# Varying a minibinder against 2-iminobutanoate/2-iminopropanoate deaminase

The target is 2-iminobutanoate/2-iminopropanoate deaminase: MEKIAIQTNQAPAAIGPYSQAVRVGNLVFTSGQLPVNPTTGELVTGDIQAETRQCLENVKAILEAAGTSLDNAIKLTVFIKDMDQFGKINEVYGTYFPKDKPARSCVEVARLPKDVNVEIEAIAVIK

The starting binder is: DDNMSPAELVKENRRLTKEVKAKLKILQALPEKSEATETLILQMEKGIEYAERALKTGDKENPKLLRALRRNYKSDLKKFEAIMKKIAAQ

Folding the sequences together gives this model.
Amino acid sequence: MEKIAIQTNQAPAAIGPYSQAVRVGNLVFTSGQLPVNPTTGELVTGDIQAETRQCLENVKAILEAAGTSLDNAIKLTVFIKDMDQFGKINEVYGTYFPKDKPARSCVEVARLPKDVNVEIEAIAVIK
Amino acid sequence: DDNMSPAELVKENRRLTKEVKAKLKILQALPEKSEATETLILQMEKGIEYAERALKTGDKENPKLLRALRRNYKSDLKKFEAIMKKIAAQ
């Protein structure tokens, strides 16, 4: 099975030794998405819910570029700087998965790239 | 746009591939390149590779993927125009 690097301008550019996502067969694996606005290249800060929304919009754009959607996500991993913010993060997260919710891990981490407060990655299928 | 058949989307993406390749050559020939220009060159190179692979495989049967390719190319062209306008204003 061929490994295919996914590319879209609707998510932050992959500046560095990684791809926005890779596909093998019908499975898509995204890089962890930071709360970066893909239009401006700037971090979304100061509001954990806006930050979470941006991460999920970036994941969504990458999955769509791969020819699938958030509806076909099977696993999400949410990396959180401060677990006390989980309730607020979860409120936004729930709006993206109203039905057929994917599996999820949520973990508190010591530090994230660019010192962001949230990073989200996804695995999805192409049907 | 949303009513295009898969065949029409393939044709459109092939046309856009040629157009983006032409704009890429213009950017690559610039004597001095801003960070925005270098980022767009990288995005265009990766986008062309992804699109050409998709158009040569069964991926061209996936209308969601084809619409995403078209959207990506249109974004490339908008960014190209913005860069060239900024250069012309200097």
């Amino acid at each position: 099975m061929e490994k295919i690097a996914i590319q879209t301008n609707q998510a932050p550019a992959a500046i560095g030794p990684y791809s926005q996502a890779v596909r093998v067969g019908n499975l898509v694996f995204t890089s962890g998405q930071l709360p970066v606005n893909p239009t401006t290249g700037e971090l979304v800060t100061g509001d954990i819910q806006a930050e979470t929304r941006q991460c999920l919009e970036n994941v969504k754009a990458i999955l769509e570029a791969a020819g699938t959607s958030l509806d076909n996500a099977i696993k999400l991993t949410v990396f959180i700087k401060d677990m006390d913010q989980f309730g607020k993060i979860n409120e936004v997260y729930g709006t993206y998965f109203p039905k057929d919710k994917p599996a999820r891990s949520c973990v508190e981490v010591a530090r994230l790239p660019k010192d962001v407060n949230v990073e989200i990655e996804a695995i999805a299928v192409i049907k | 746009d949303d009513n295009m058949s898969p065949a029409e989307l393939v044709k459109e993406n092939r046309r856009l591939t040629k157009e983006v390749k032409a704009k890429l050559k213009i950017l690559q020939a610039l004597p001095e390149k801003s960070e925005a220009t270098e980022t767009l060159i990288l995005q265009m190179e990766k986008g062309i590779e992804y699109a050409e692979r998709a158009l040569k495989t069964g991926d061209k049967e996936n209308p969601k993927l084809l619409r995403a390719l078209r959207r990506n190319y249109k974004s490339d062209l908008k960014k190209f125009e913005a860069i060239m306008k900024k250069i012309a204003a200097q």

All structures and binding effects here are predictions, with no measurements behind them.

1. Does Asn72→Ser + Lys74→Arg sacrifice binding strength? No, predicted strength improves. The smaller Ser72 gives up packing against target Thr8 but keeps a hydrogen bond to the backbone of target Asn9, while position 74 makes no lasting contact either way. Binder Arg71 gains a salt bridge to target Glu64, which may explain the benefit. This variant becomes the reference, the design that further substitutions build on.

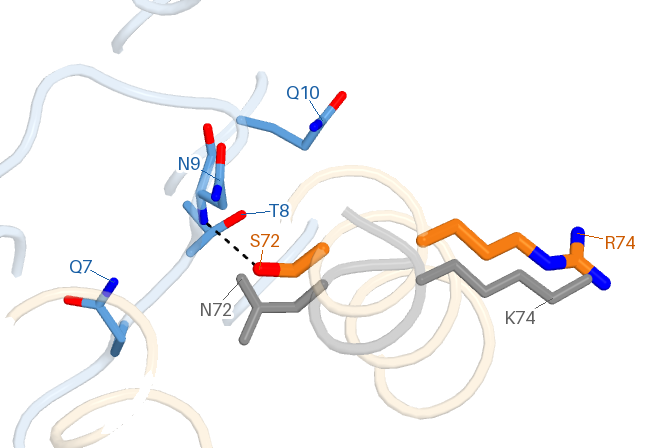
Asn72→Ser + Lys74→Arg, with old side chains gray, new ones orange, and target Gln7, Thr8, Asn9 and Gln10 blue. These views use one predicted model apiece and draw its polar contacts as dashes; a bond that most other predictions lack is treated as absent in the text.

2. Gain, loss or no change from Lys46→His + Lys64→Glu? A large predicted loss. His46 still rests against target Gln7 but drops the hydrogen bond to the backbone of target Ala14, and the new glutamate stays against target Gly67. Removing two positive charges and adding a negative one near the target's own Glu64 may be unfavorable.

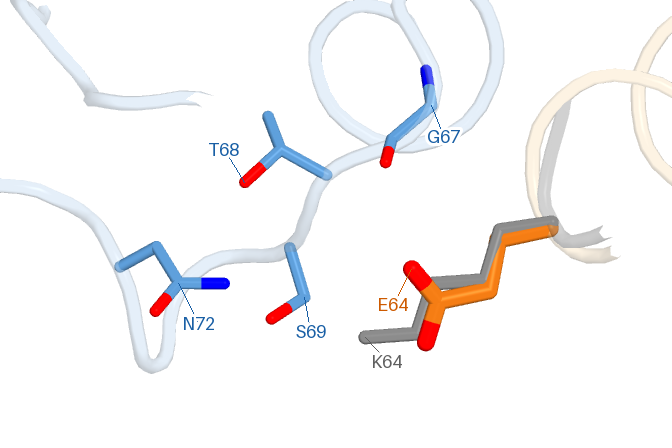
Lys64→Glu beside target Gly67, Thr68 and Ser69.

3. What does Leu65→Gln + Asp76→Gly do to the interaction? It is predicted to loosen it greatly, and the binder can no longer be placed reliably. In the reference, Leu65 lies against target Ala66 and Gly67, and Asp76 hydrogen-bonds to target Asn9. Either change could be responsible, as glutamine makes a nonpolar contact polar and glycine removes a bonding group.

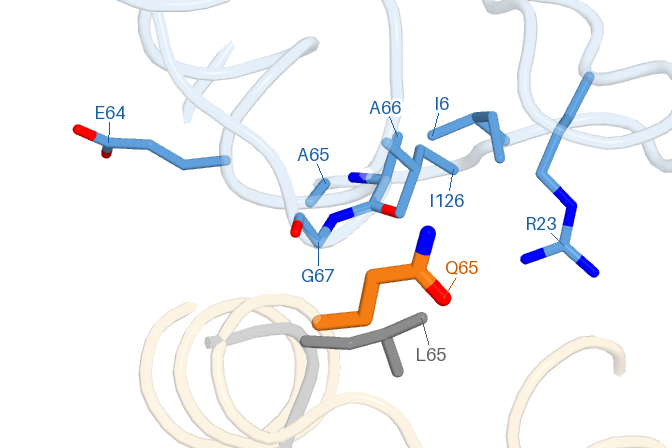
Leu65→Gln, overlaid on the reference pose, near target Ala65, Ala66 and Gly67.

4. Where does Arg53→Lys land relative to the reference? Below it in predicted binding. Lys53 keeps the contact with target Ile4 and adds a salt bridge to target Glu2, while the backbone of binder Ser72 gains a hydrogen bond to target Asn9. These contacts do not explain the decline.

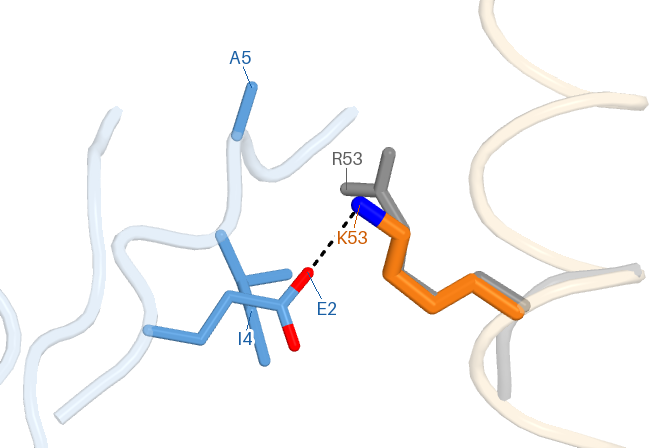
Arg53→Lys beside target Glu2, Ile4 and Ala5.

5. What binding outcome is expected from Leu42→Phe + Asp59→Ser? Likely impaired. Phe42 settles against target Ala13, Ala14 and Ile15, a patch the leucine only grazes, but Ser59 in the binder's loop cannot keep the salt bridge to target Arg23. Binder Lys46 also loses its bond to target Ala14, and binder Leu65 its contact with target Ala66. The losses apparently outweigh the new packing.

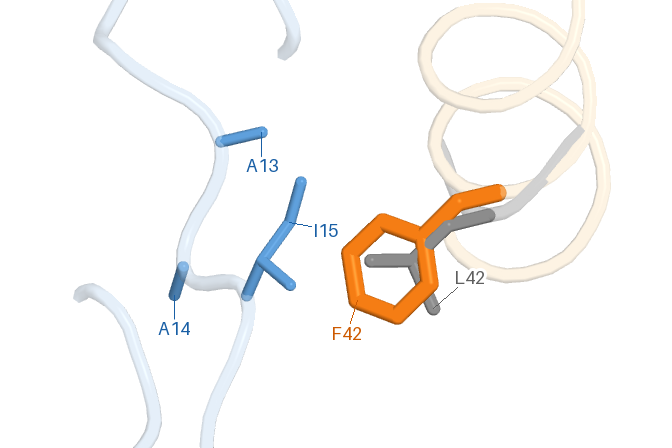
Leu42→Phe beside target Ala13, Ala14 and Ile15.

6. Is Leu65→Gln alone better, worse or the same for binding? Far worse in the prediction, again without a dependable bound arrangement. This substitution is therefore damaging even with binder Asp76 intact, suggesting that the patch at target Ala66 and Gly67 needs leucine's nonpolar fit.

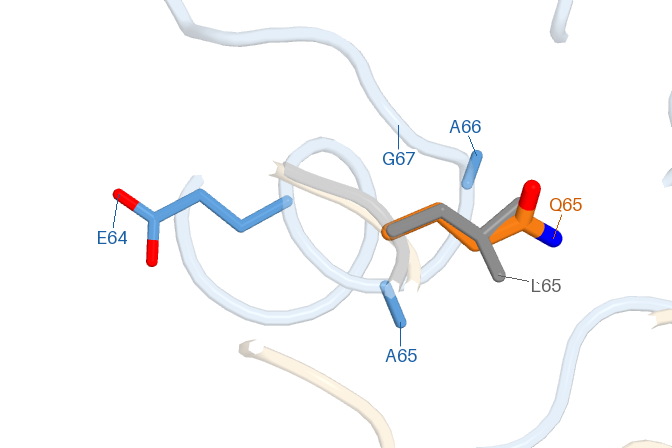
Leu65→Gln with target Glu64, Ala65, Ala66 and Gly67.

7. Does Lys64→Ile + Ser75→Thr cost binding strength? No, computed strength improves. Ile64 keeps the contact with target Gly67 and adds one with target Glu64. Thr75 still packs against target Asn9 and hydrogen-bonds to target Gln10, though serine's bond to Asn9 is gone. The compact, branched isoleucine may fit this surface better, but the two effects cannot be separated. This variant becomes the reference.

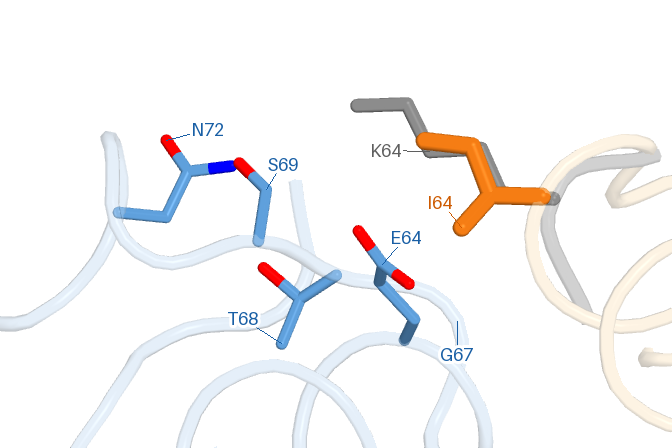
Lys64→Ile beside target Glu64, Gly67 and Thr68.

8. Is Gln43→His + Asp59→Tyr a gain, a loss or neither? A large modelled loss. His43 adds a hydrogen bond to target Gln7. Tyr59 lies against target Ile4 and Arg23, replacing the salt bridge to that arginine with a hydrogen bond. As with serine at this position, losing the charge pair is a plausible cause.

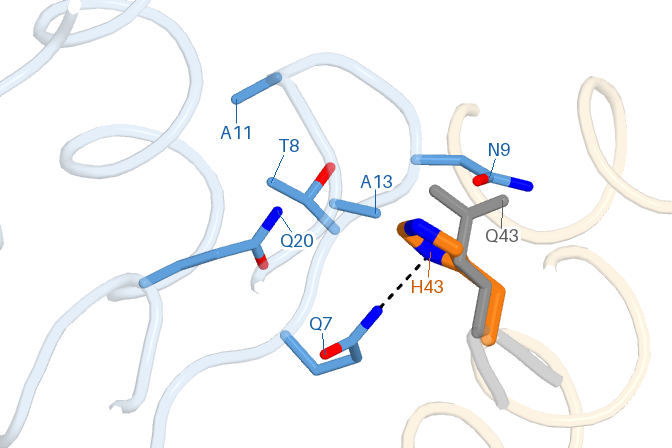
Gln43→His among target Gln7, Asn9 and Ala13.

9. How does Lys46→Asn + Leu65→Tyr affect the interaction? It loosens it sharply in the model. Asn46 retains the contact with target Gln7, but Tyr65 only skims target Glu64, Ala65 and Gly67, losing leucine's packing on Ala66 and Gly67. The ring may be the wrong shape, although the lost charge at binder position 46 could also matter.

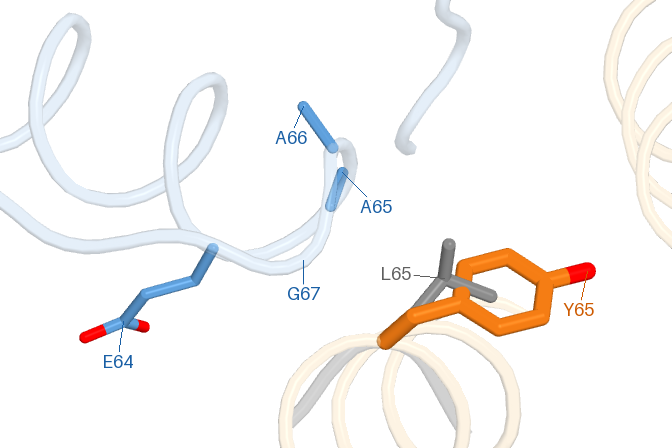
Leu65→Tyr beside target Glu64, Ala65, Ala66 and Gly67.

10. Where does Arg53→Met + Ile64→Ala stand against the reference? Below it in computed binding. Met53 preserves the contact with target Ile4, but Ala64 hardly reaches target Glu64 and Gly67, and binder Asn62 stops packing against that glycine. Alanine is probably too short here, though the missing arginine may contribute.

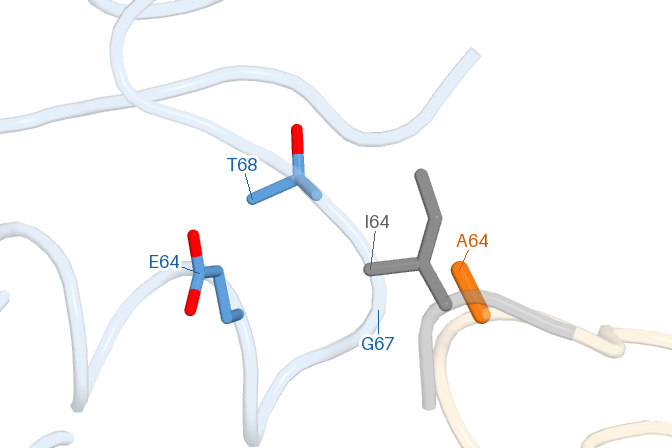
Ile64→Ala beside target Glu64, Gly67 and Thr68.

11. What should we expect from Tyr50→His + Lys79→Ser? Binding is likely much impaired. His50 keeps the hydrogen bond to the backbone of target Ala65 and the contacts with target Ile6 and Gln7, but no longer covers Ile4 and Ala5. Ser79 loses lysine's hydrogen bond and packing with target Asn9. Shorter reach at either position could be the cause, despite a new contact between binder Ile64 and target Thr68.

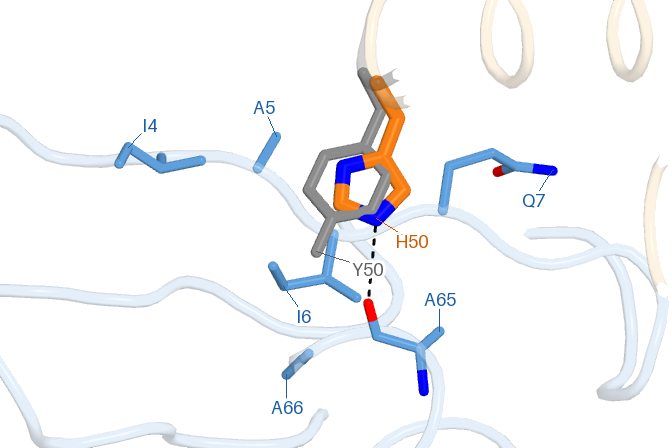
Tyr50→His with target Ile4 through Gln7, Ala65 and Ala66.

12. Is Pro63→Lys better, worse or the same as the reference? About the same in predicted binding. Neither residue, at the start of the binder's third helix, keeps any steady hold on the target, which probably explains the tolerance. The reference keeps its proline.

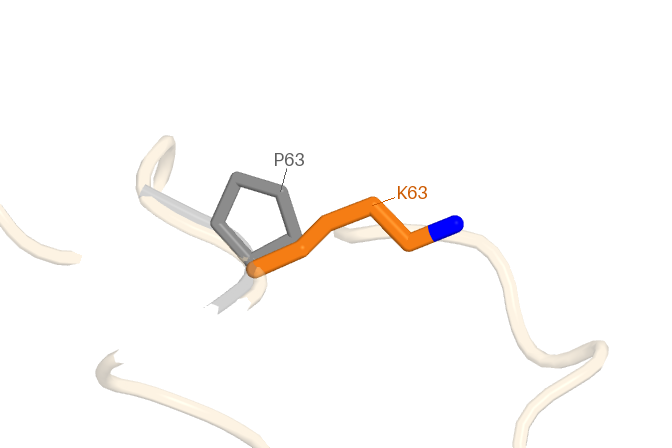
Pro63→Lys, with no target residue near enough to draw.

13. Does Thr39→Asp + Asp59→Arg sacrifice binding strength? Yes, predicted strength falls steeply, and no reliable placement emerges. In the reference, Thr39 only brushes target Ala13 and Ile15, while Asp59 pairs with target Arg23. Arginine would presumably turn that attraction into repulsion, and Asp39 would put a charge beside nonpolar residues.

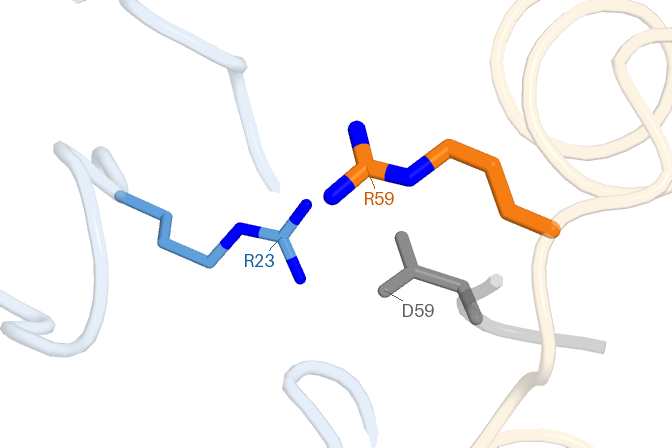
Asp59→Arg, overlaid on the reference pose, with target Arg23.

14. Gain, loss or no change from Leu40→Phe? A predicted gain. Leucine just grazes target Asn9 and phenylalanine has no lasting target contact, so the effect seems indirect. Binder Gln43 and Ser72 gain hydrogen bonds to target Gln7 and Thr8, respectively, and binder Ile64 reaches target Thr68. Meanwhile, binder Tyr50 leaves target Ile4, and Ser72 loses a bond to the backbone of target Asn9. This variant becomes the reference.

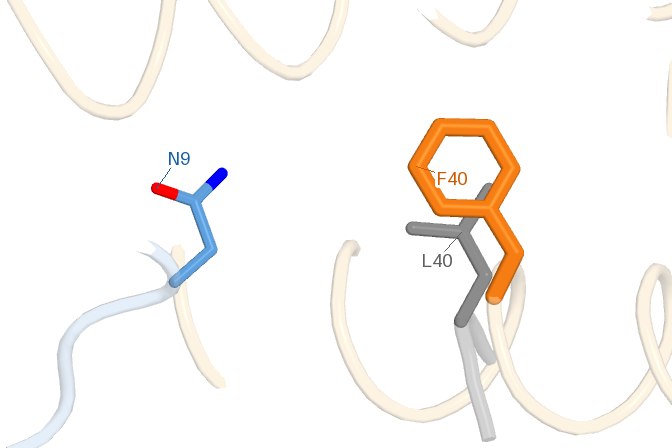
Leu40→Phe with target Asn9.

15. What does Asn62→Ala + Leu65→Phe do to the interaction? It is expected to loosen it considerably. Ala62 loses both the packing against target Gly67 and the hydrogen bond to its backbone. Phe65, like tyrosine, merely skims the loop that leucine rests on, and binder Ala68 loses contact with target Ala65. Both substitutions plausibly disturb the fit in this region.

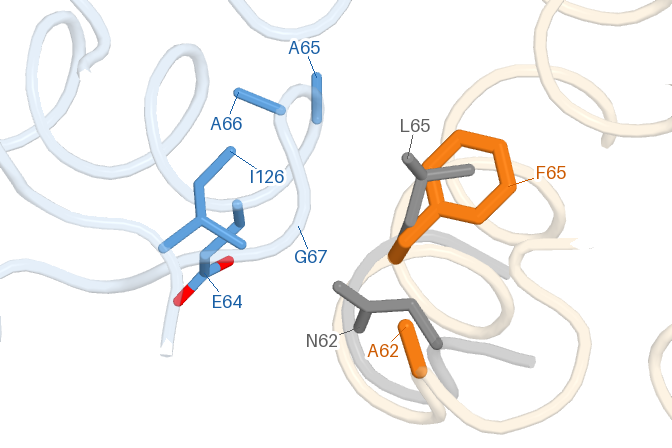
Asn62→Ala + Leu65→Phe near target Glu64 through Gly67 and Ile126.

16. Where does Lys46→Leu + Leu65→Ala land? Far below the reference in modelled binding. Leu46 still meets target Gln7, but the new alanine makes only glancing contact with target Glu64 through Gly67, and binder Gln43 and Ser72 lose their bonds to target Gln7 and Thr8. Being nonpolar seems insufficient at binder position 65 without leucine's size and shape, though position 46 may share the blame.

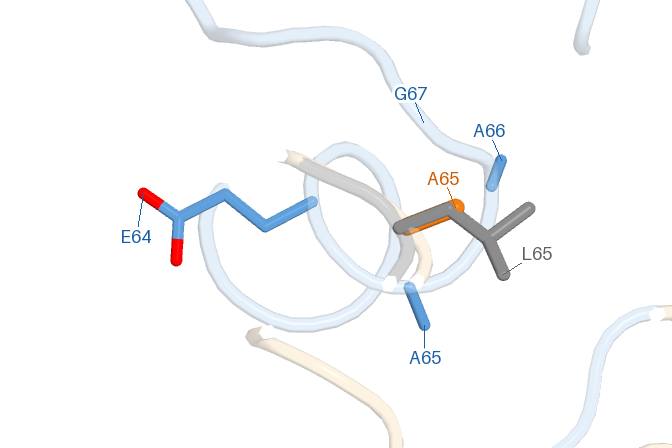
Leu65→Ala beside target Glu64, Ala65, Ala66 and Gly67.

17. What is the expected outcome of Tyr50→Leu? Binding is likely impaired. Leu50 keeps the contact with target Gln7 but loses target Ile6, and its side chain cannot hydrogen-bond to the backbone of target Ala65. Binder Ala68 also parts from that alanine. Taken with the histidine variant, this suggests that both tyrosine's reach and its polar tip matter.

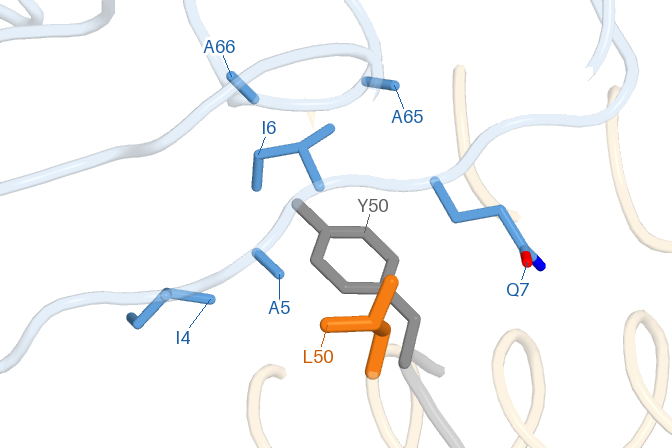
Tyr50→Leu with target Ile6, Gln7 and Ala65.

18. Is Ala68→Tyr better, worse or the same for binding? Far worse, the model predicts. Alanine touches only target Ala65, whereas tyrosine also packs against target Thr8 and Glu64 and hydrogen-bonds to Thr8. However, binder Gln43 and Tyr50 lose contacts with target Gln7, as does binder Ile64 with target Glu64. The large ring may act as a wedge that displaces its neighbors.

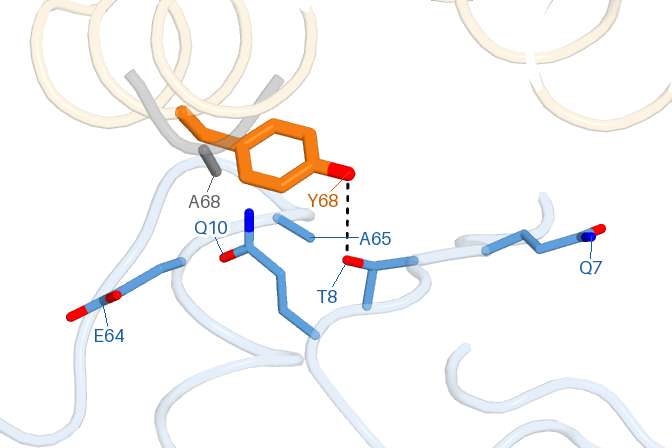
Ala68→Tyr among target Thr8, Glu64 and Ala65.

19. Does Ile64→Phe give up binding strength? Yes, predicted strength drops a long way. Isoleucine spans target Glu64, Gly67 and Thr68, while phenylalanine keeps only Gly67, and binder Gln43 loses its bond to target Gln7. A flat ring seems to match this surface less well than a branched chain.

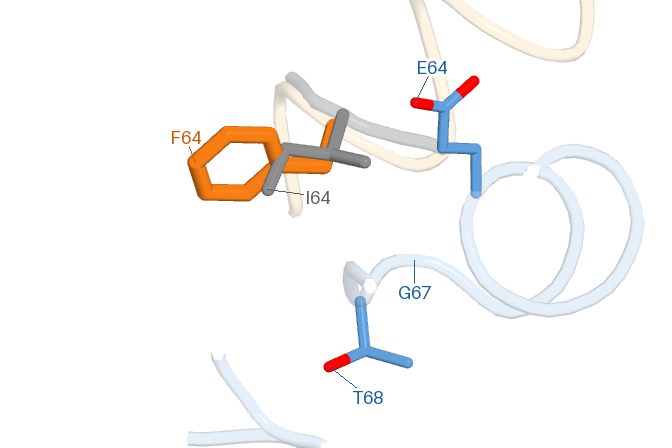
Ile64→Phe beside target Glu64, Gly67 and Thr68.

The best design overall is variant 14, which carries Leu40→Phe + Lys64→Ile + Asn72→Ser + Lys74→Arg + Ser75→Thr. It is predicted to bind far better than the starting binder, with a confidently modelled interface.

Its sequence is: DDNMSPAELVKENRRLTKEVKAKLKILQALPEKSEATETFILQMEKGIEYAERALKTGDKENPILLRALRRSYRTDLKKFEAIMKKIAAQ

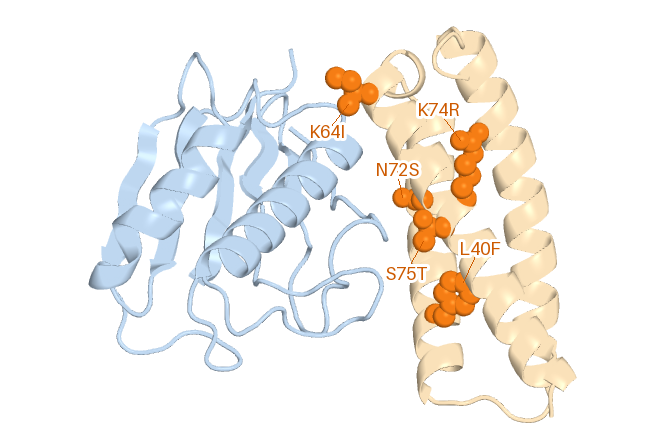
The final complex, with the target pale blue, the binder pale orange and side chains that differ from the start as orange spheres.

Against target Glu64 through Thr68, the predictions favor closely fitting nonpolar side chains on the binder: Ile64, Leu65 and a small Ala68. Beside them, binder Asn62 hydrogen-bonds to the target backbone, and binder Tyr50 links target Ile6 and Gln7 with the backbone of Ala65. Two charge pairs complete this area, binder Asp59 with target Arg23 and binder Arg71 with target Glu64.

Along target Gln7 through Gln10, the predictions favor polar partners, with hydrogen bonds from binder Gln43, Ser72, Thr75 and Asp76 and packing from Lys46. They also prefer binder Arg53 to lysine against target Ile4, and Phe40 to leucine just outside the interface.

The changes to avoid, on this computed evidence, are rings at binder positions 64, 65 and 68, alanine at 64 or 65, a polar residue at 65, a smaller residue at 50 and loss of the negative charge at 59. Several of these lessons rest on paired substitutions, so the firmest are those tested alone, which favor keeping Tyr50, Arg53, Ile64, Leu65 and Ala68.